Researcher: The target is a STAS domain-containing protein from Streptomycetaceae, and the binder is a 64-residue minibinder.

Target: MFLVTARVPARALTAGEALDDRIRRVVTSEDRLEHLHLSLAADGDAQLVLFLGHVDAARTEEAAVLLVARALRPSPATTAIVWEPAVPLPLAMERLGLVPADRELPSQDPDSP

Starting design: PSEEDRKAERFERSNPGPIAIFDRMGVDAIREMVKDRPDLLLLAKAQASAYLEYKRVKAARAAQ

Here is the predicted structure of the unmutated complex.
Amino acid sequence: MFLVTARVPARALTAGEALDDRIRRVVTSEDRLEHLHLSLAADGDAQLVLFLGHVDAARTEEAAVLLVARALRPSPATTAIVWEPAVPLPLAMERLGLVPADRELPSQDPDSP
Amino acid sequence: PSEEDRKAERFERSNPGPIAIFDRMGVDAIREMVKDRPDLLLLAKAQASAYLEYKRVKAARAAQ
């Protein structure tokens, strides 16, 4: 299973229809969609993460691009989507930024003489 | 077994490390962290979201 990340510009998003609802409406079993996560940035861009059950990164990236292109049709805005390389599961928790207090480097003592 | 159940099972098999860490944190702590930390990495939020969906499905199954 792989994760594929996309940033979808706000101008590509359809008013009154959530992108995740559009994706679920067009998905088929061949896409192998396991989960999706949608987060809206402050500027209105969508941050999308797709969990796809393909065997390698290349197939995953292709499937993700085709799925989102179907979800956004007839919009030409699919060319403005910024894709990141697919990453395999599982991910280490330190790489996710959810883990221990030492993920922040100890700062210099701010009240030091 | 529903498709949702099969997805939860695949998630469990594919993510033993993340699940162990999330189980130690607890669902309530994860919900608050995702809600209150807009600066968290996108992949961290996405995997936390997938874990919360997995737990929801498992809880619903256990109630049957």

How does the binder sit?

Modeller: Every structure and outcome here is a computational prediction, not a measurement. The binder's fourth helix lies across the target's strand residues H35, H37, V49 and F51 and reaches L89 and L96 on a target helix. Binder P18, I21 and F22 gather around target M93. From the first helix, binder K7 hydrogen-bonds to the backbone of target L33, and binder R10 forms a salt bridge with target E34.

Researcher: What does I21D+Q47L+A50Y do to the binder?

Modeller: It is predicted to bind better and becomes the current lead. Binder L47 trades the glutamine's contact with target L89 for F51 and M93, keeping L96. Binder Y50 adds target M1 and a backbone hydrogen bond with H35, while D21 leaves target M93. Fuller hydrophobic packing probably helps, though no substitution is isolated.

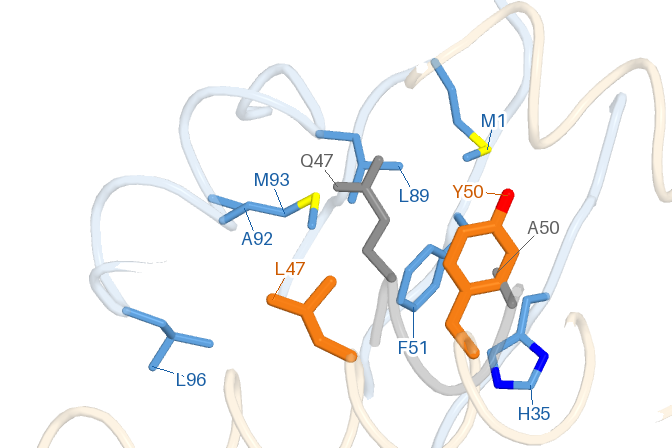
Q47L and A50Y near target M1, H35, F51, M93 and L96, with old side chains gray, new ones orange and target residues blue. Dashes in these pictures mark polar contacts in a single prediction; some don't hold up in repeat predictions, and the text doesn't count them.

Researcher: What about L42D+L43F?

Modeller: That pair is expected to hurt. Binder D42 keeps target Q47 but loses V49, and F43 moves from target A92 and L96 to L3 and V87. Giving up those nonpolar contacts may be the cost.

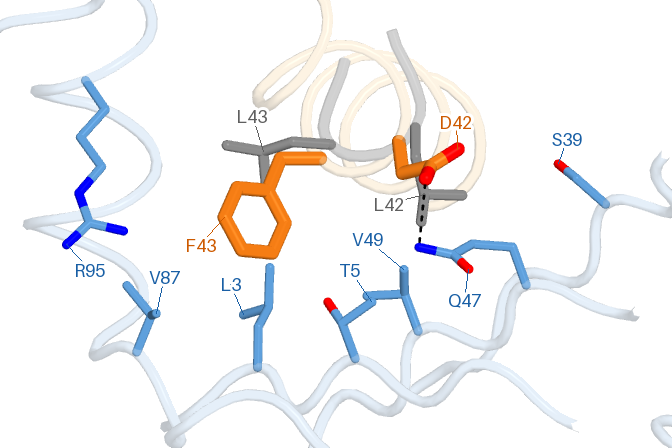
L43F and L42D beside target L3, Q47, V49 and V87.

Researcher: How does P18G+L42K+Y50K fare?

Modeller: It comes out far behind in the prediction, with no reliable placement on the target. In the current lead, these positions touch target M93, V49 and F51, respectively, so the candidate disturbs nonpolar packing across the interface.

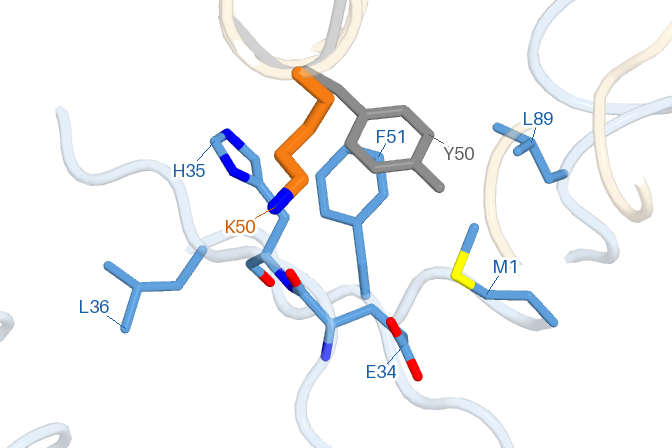
Y50K, laid onto the earlier design's pose, near target M1, H35 and F51.

Researcher: And K7E+A44L+E53A?

Modeller: This candidate is predicted to bind far worse, and its pose is uncertain. Binder E7 could repel target E34, and L44 could crowd target L96, where alanine fits. The replaced E53 only grazes target H35. These explanations remain guesses.

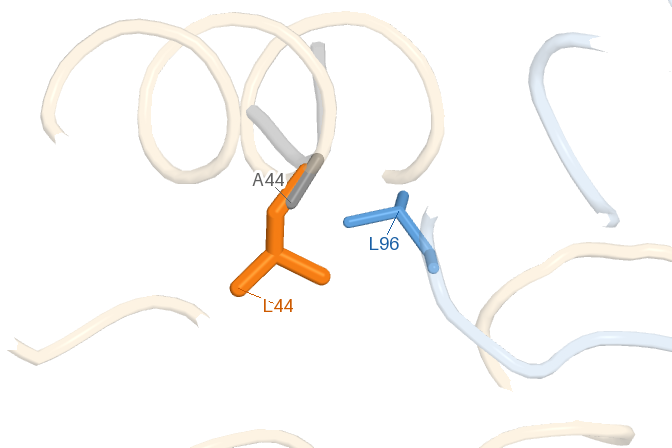
A44L next to target L96.

Researcher: What happens with R10K+K45P+E53D?

Modeller: The combination is predicted to be very damaging, and no dependable pose emerges. Lysine keeps the charge that binder R10 offers target E34, but has less reach. Binder positions 45 and 53 have little target contact to lose, though proline at 45 could disrupt the fourth helix.

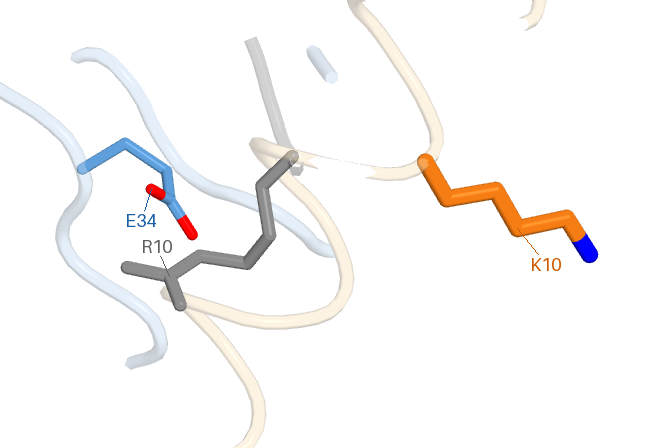
R10K, laid onto the earlier design's pose, beside target E34.

Researcher: What about P18I alone?

Modeller: It is expected to enhance affinity greatly, and this becomes the current lead. Binder I18 rests against target M93, as proline does, and binder K7 regains its hydrogen bond to target L33's backbone and its packing against E34. Isoleucine may suit the flexible methionine better or steady the binder's second helix.

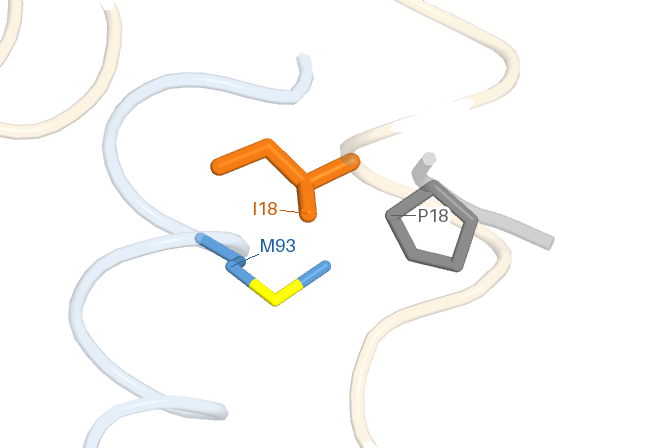
P18I beside target M93, with the old binder laid onto the new pose.

Researcher: How does L42S+A44M compare?

Modeller: It is predicted to bind much worse. Binder S42 hydrogen-bonds to target Q47 but abandons V49, while M44 still meets target L96. Binder K7 also loses its backbone hydrogen bond. A new polar contact seems a poor exchange for leucine's packing, although methionine may share the blame.

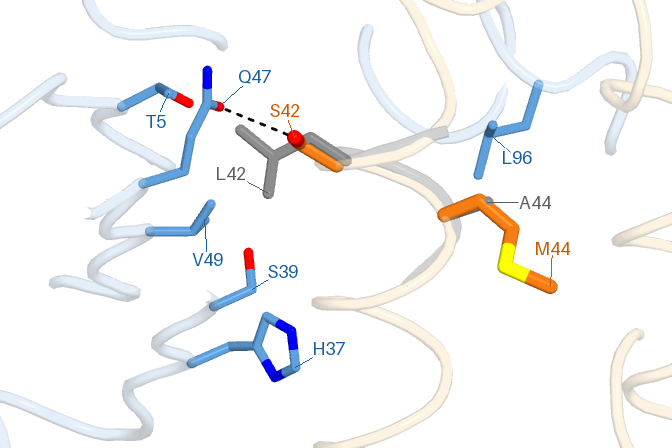
L42S and A44M near target Q47, V49 and L96.

Researcher: What does M25F do?

Modeller: It is predicted to be tolerated, with essentially no change, so the current lead stays. Neither side chain at binder position 25 makes lasting contact with the target.

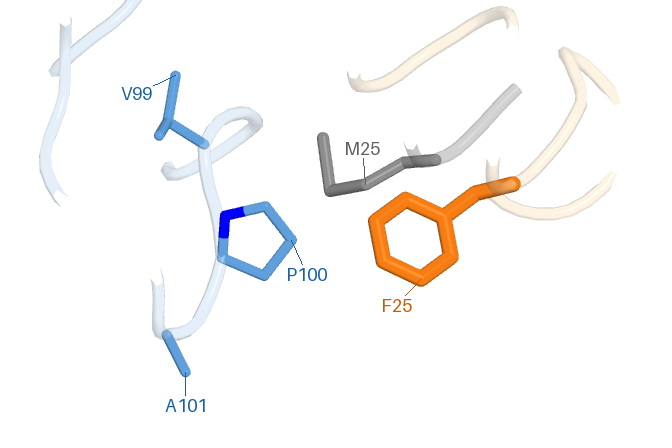
M25F with target V99, P100 and A101.

Researcher: And V34I+L42E+L47R?

Modeller: These are expected to reduce affinity sharply, and the binder cannot be placed with confidence. Binder V34 has no stable target contact, but L42 covers target V49, and L47 lies against target F51 and L96. Putting charges on those greasy surfaces is probably costly.

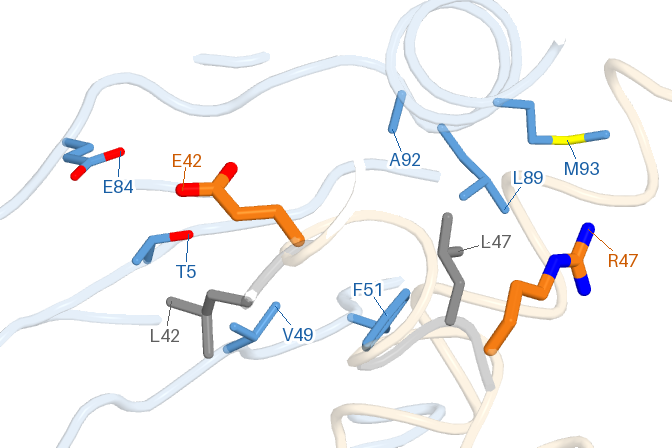
L42E and L47R, laid onto the earlier design's pose, near target V49, F51 and M93.

Researcher: What comes of R10D+I30V+L47F?

Modeller: The candidate falls far behind in the prediction. Binder D10 loses the salt bridge to target E34, and position 30 makes no regular target contact either way. Binder F47 adds target L3, L89, A92 and M93, though binder A44 loses L96. The missing salt bridge may outweigh the wider packing.

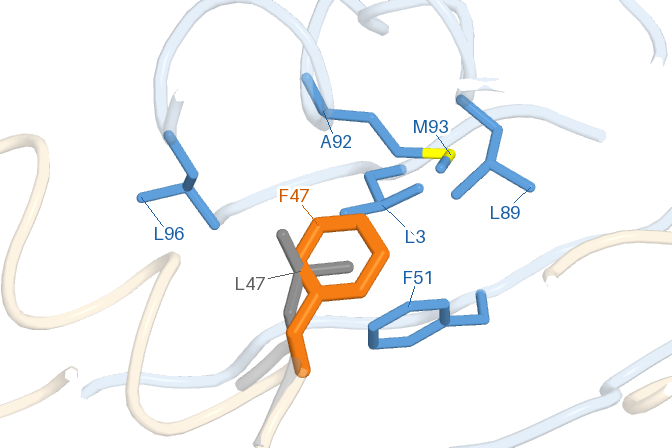
L47F among target L3, F51, L89, A92, M93 and L96.

Researcher: What about R10M+E53D?

Modeller: Binding is predicted to be much worse. Binder M10 touches target M1 and E34 but cannot form a salt bridge, and binder K7 loses its bond to target L33. Binder D53 still meets target H35. This suggests that arginine matters at 10, but the shorter acid at 53 could also contribute.

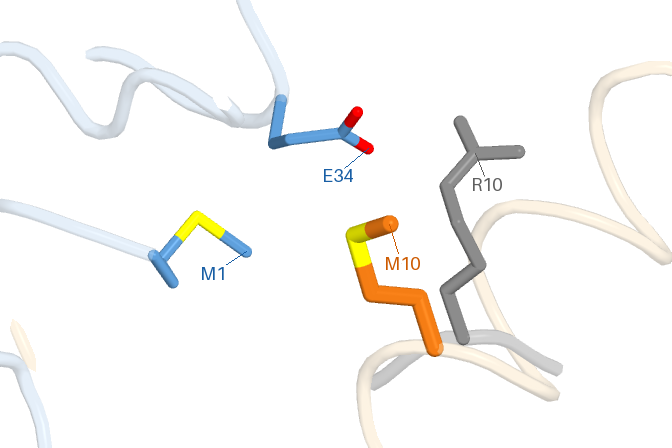
R10M beside target M1 and E34.

Researcher: How does I18Y fare?

Modeller: It is expected to hurt. Binder Y18 keeps target M93 and reaches P100, but hydrogen bonds disappear between binder K7 and target L33, and between binder S49 and target H37. The larger ring may nudge the binder out of position.

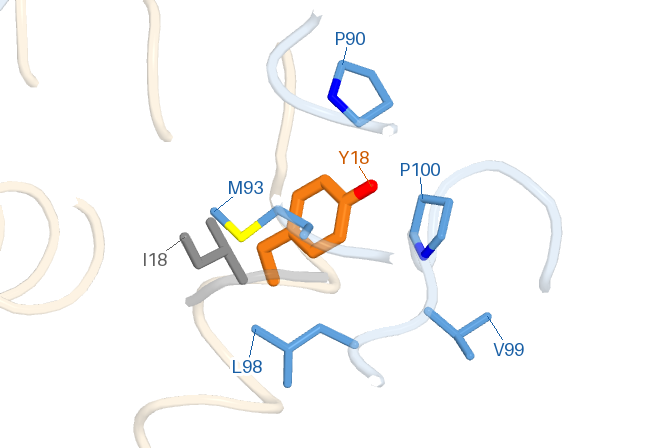
I18Y near target M93 and P100.

Researcher: And N15L+A44S+Y50H?

Modeller: Together they are predicted to be highly damaging, and the pose moves. Binder L15 settles onto target L89 and M93, but S44 only brushes target L96. Binder H50 keeps target H35 and F51 while losing M1. Those losses may matter, though the shift makes causes hard to separate.

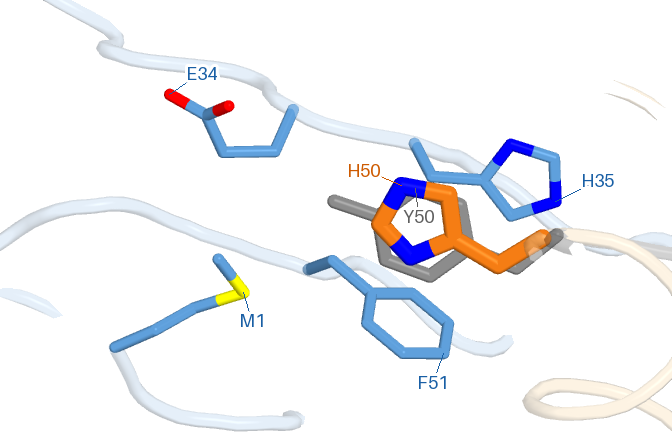
Y50H near target M1, H35 and F51.

Researcher: What does K7R+K45E do?

Modeller: It comes out ahead in the prediction and is now the current lead. Binder R7 stays against target E34 without lysine's bond to L33, E45 remains marginal to target H37 and S39, and binder L43 gains target L3. These contacts do not clearly explain the improvement.

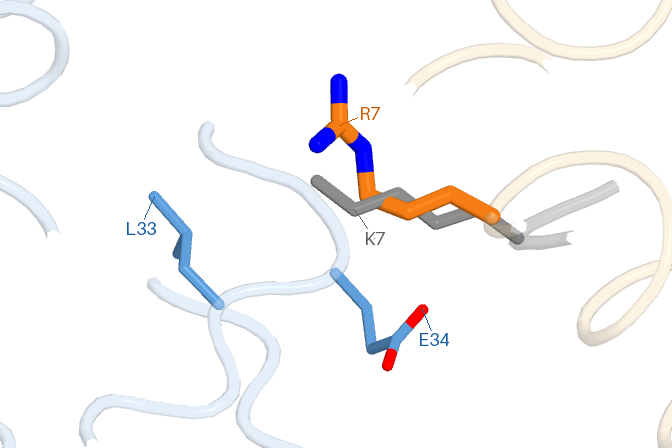
K7R beside target L33 and E34.

Researcher: What about L42Y?

Modeller: It is predicted to bind worse. Binder Y42 keeps target Q47 and V49, adds T5 and hydrogen-bonds to E84, while binder D21 loses target L98. The contacts give no clear reason, but they show that touching more of the target need not improve a prediction.

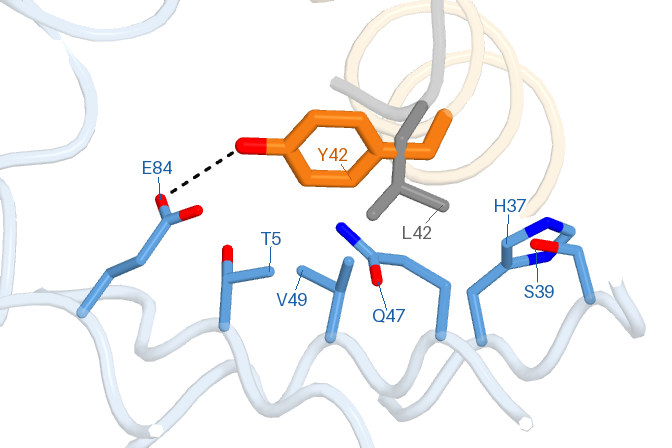
L42Y among target T5, Q47, V49 and E84.

Researcher: How does R7L+L43F+E45P compare?

Modeller: It is expected to reduce affinity greatly, with no trustworthy pose. The candidate removes a positive charge beside target E34, enlarges the binder leucine that meets target L3, A92 and L96, and puts proline into the fourth helix. Any of these could be responsible.

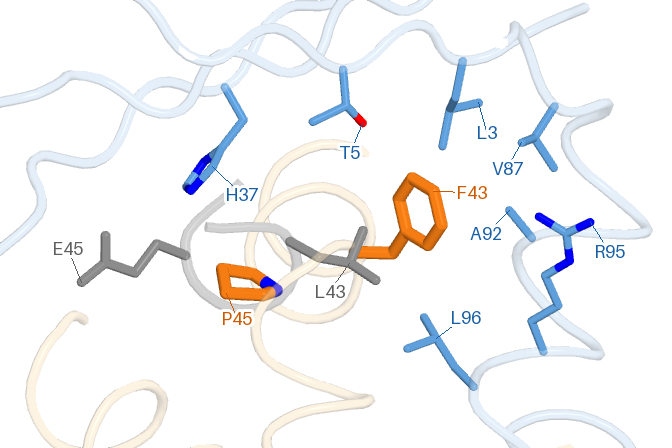
L43F and E45P near target L3, H37, A92 and L96.

Researcher: What happens with L47F+Y50R+E53W?

Modeller: This set is predicted to be advantageous and becomes the current lead. Binder F47 extends beyond target F51 and L96 to L3, L89, A92 and M93. Binder R50 preserves tyrosine's contacts with target M1, H35 and F51, W53 lies against target H35, and binder R7 gains a hydrogen bond to target E34's backbone. Phenylalanine plausibly fills the hydrophobic pocket better, this time with the R10 salt bridge intact, but the credit cannot be divided.

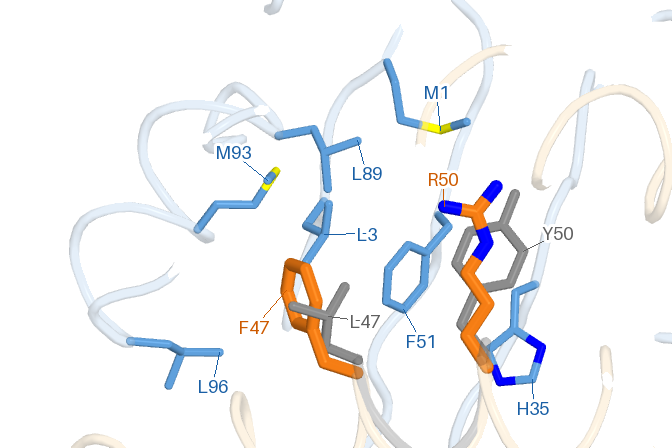
L47F and Y50R among target M1, L3, H35, F51, L89, M93 and L96.

Researcher: And R7D+L42V+F47L?

Modeller: That candidate is predicted to bind far worse. Binder D7 loses the backbone hydrogen bond and brings a negative charge close to target E34. Binder L47 retreats to target F51 and L96, while V42 keeps target Q47 and V49. Binder S49 also loses target H37. Repulsion and a less filled pocket are likely contributors.

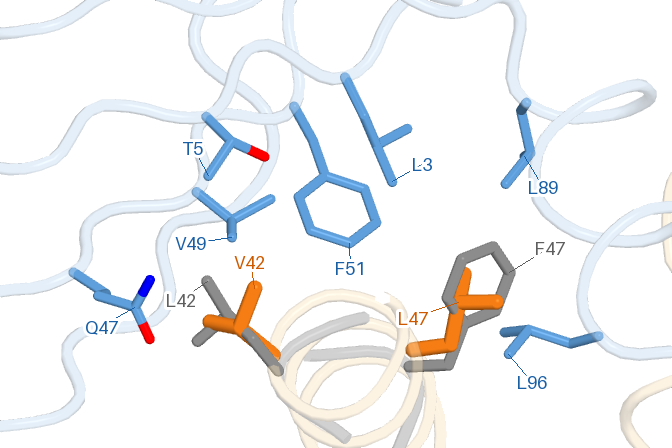
F47L and L42V near target L3, Q47, V49, F51 and L96.

Researcher: Which design is best overall?

Modeller: The one carrying K7R+P18I+I21D+K45E+Q47F+A50R+E53W relative to the start. It is predicted to bind far better than the starting design, with a confidently modelled interface.

Final design: PSEEDRRAERFERSNPGIIADFDRMGVDAIREMVKDRPDLLLLAEAFASRYLWYKRVKAARAAQ

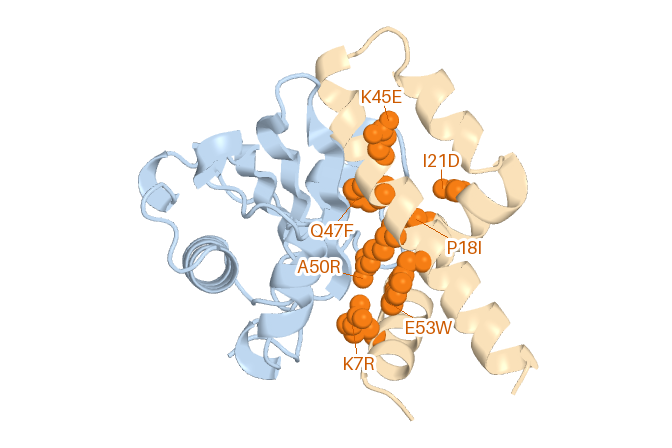
The whole final complex, with the target pale blue, the binder pale orange and side chains that differ from the start as orange spheres.

Researcher: What does this target want from a binder?

Modeller: The predictions favor hydrophobic packing from the fourth helix, with positive charge beside target E34. At binder 47, they favor phenylalanine between the target's F51 and its helix bearing L89, M93 and L96. They favor leucines at binder 42, over target V49, and at 43, against target A92 and L96, with alanine kept at 44 and 46. Isoleucine at binder 18, against target M93, gives the clearest gain from a single substitution.

Around target H35, the best design has hydrogen-bonding serine at binder 49, arginine at 50 and tryptophan at 53. Tyrosine also serves at 50, but candidates with lysine or histidine there fall behind. Beside target E34, the preference is arginine at binder 10 and arginine or lysine at 7.

The predictions argue against acids at binder 7 or 10, charges at 42 or 47, tyrosine at 18 or 42, phenylalanine at 43 and proline within the fourth helix. Only the tyrosines are judged singly, so the other warnings are less certain.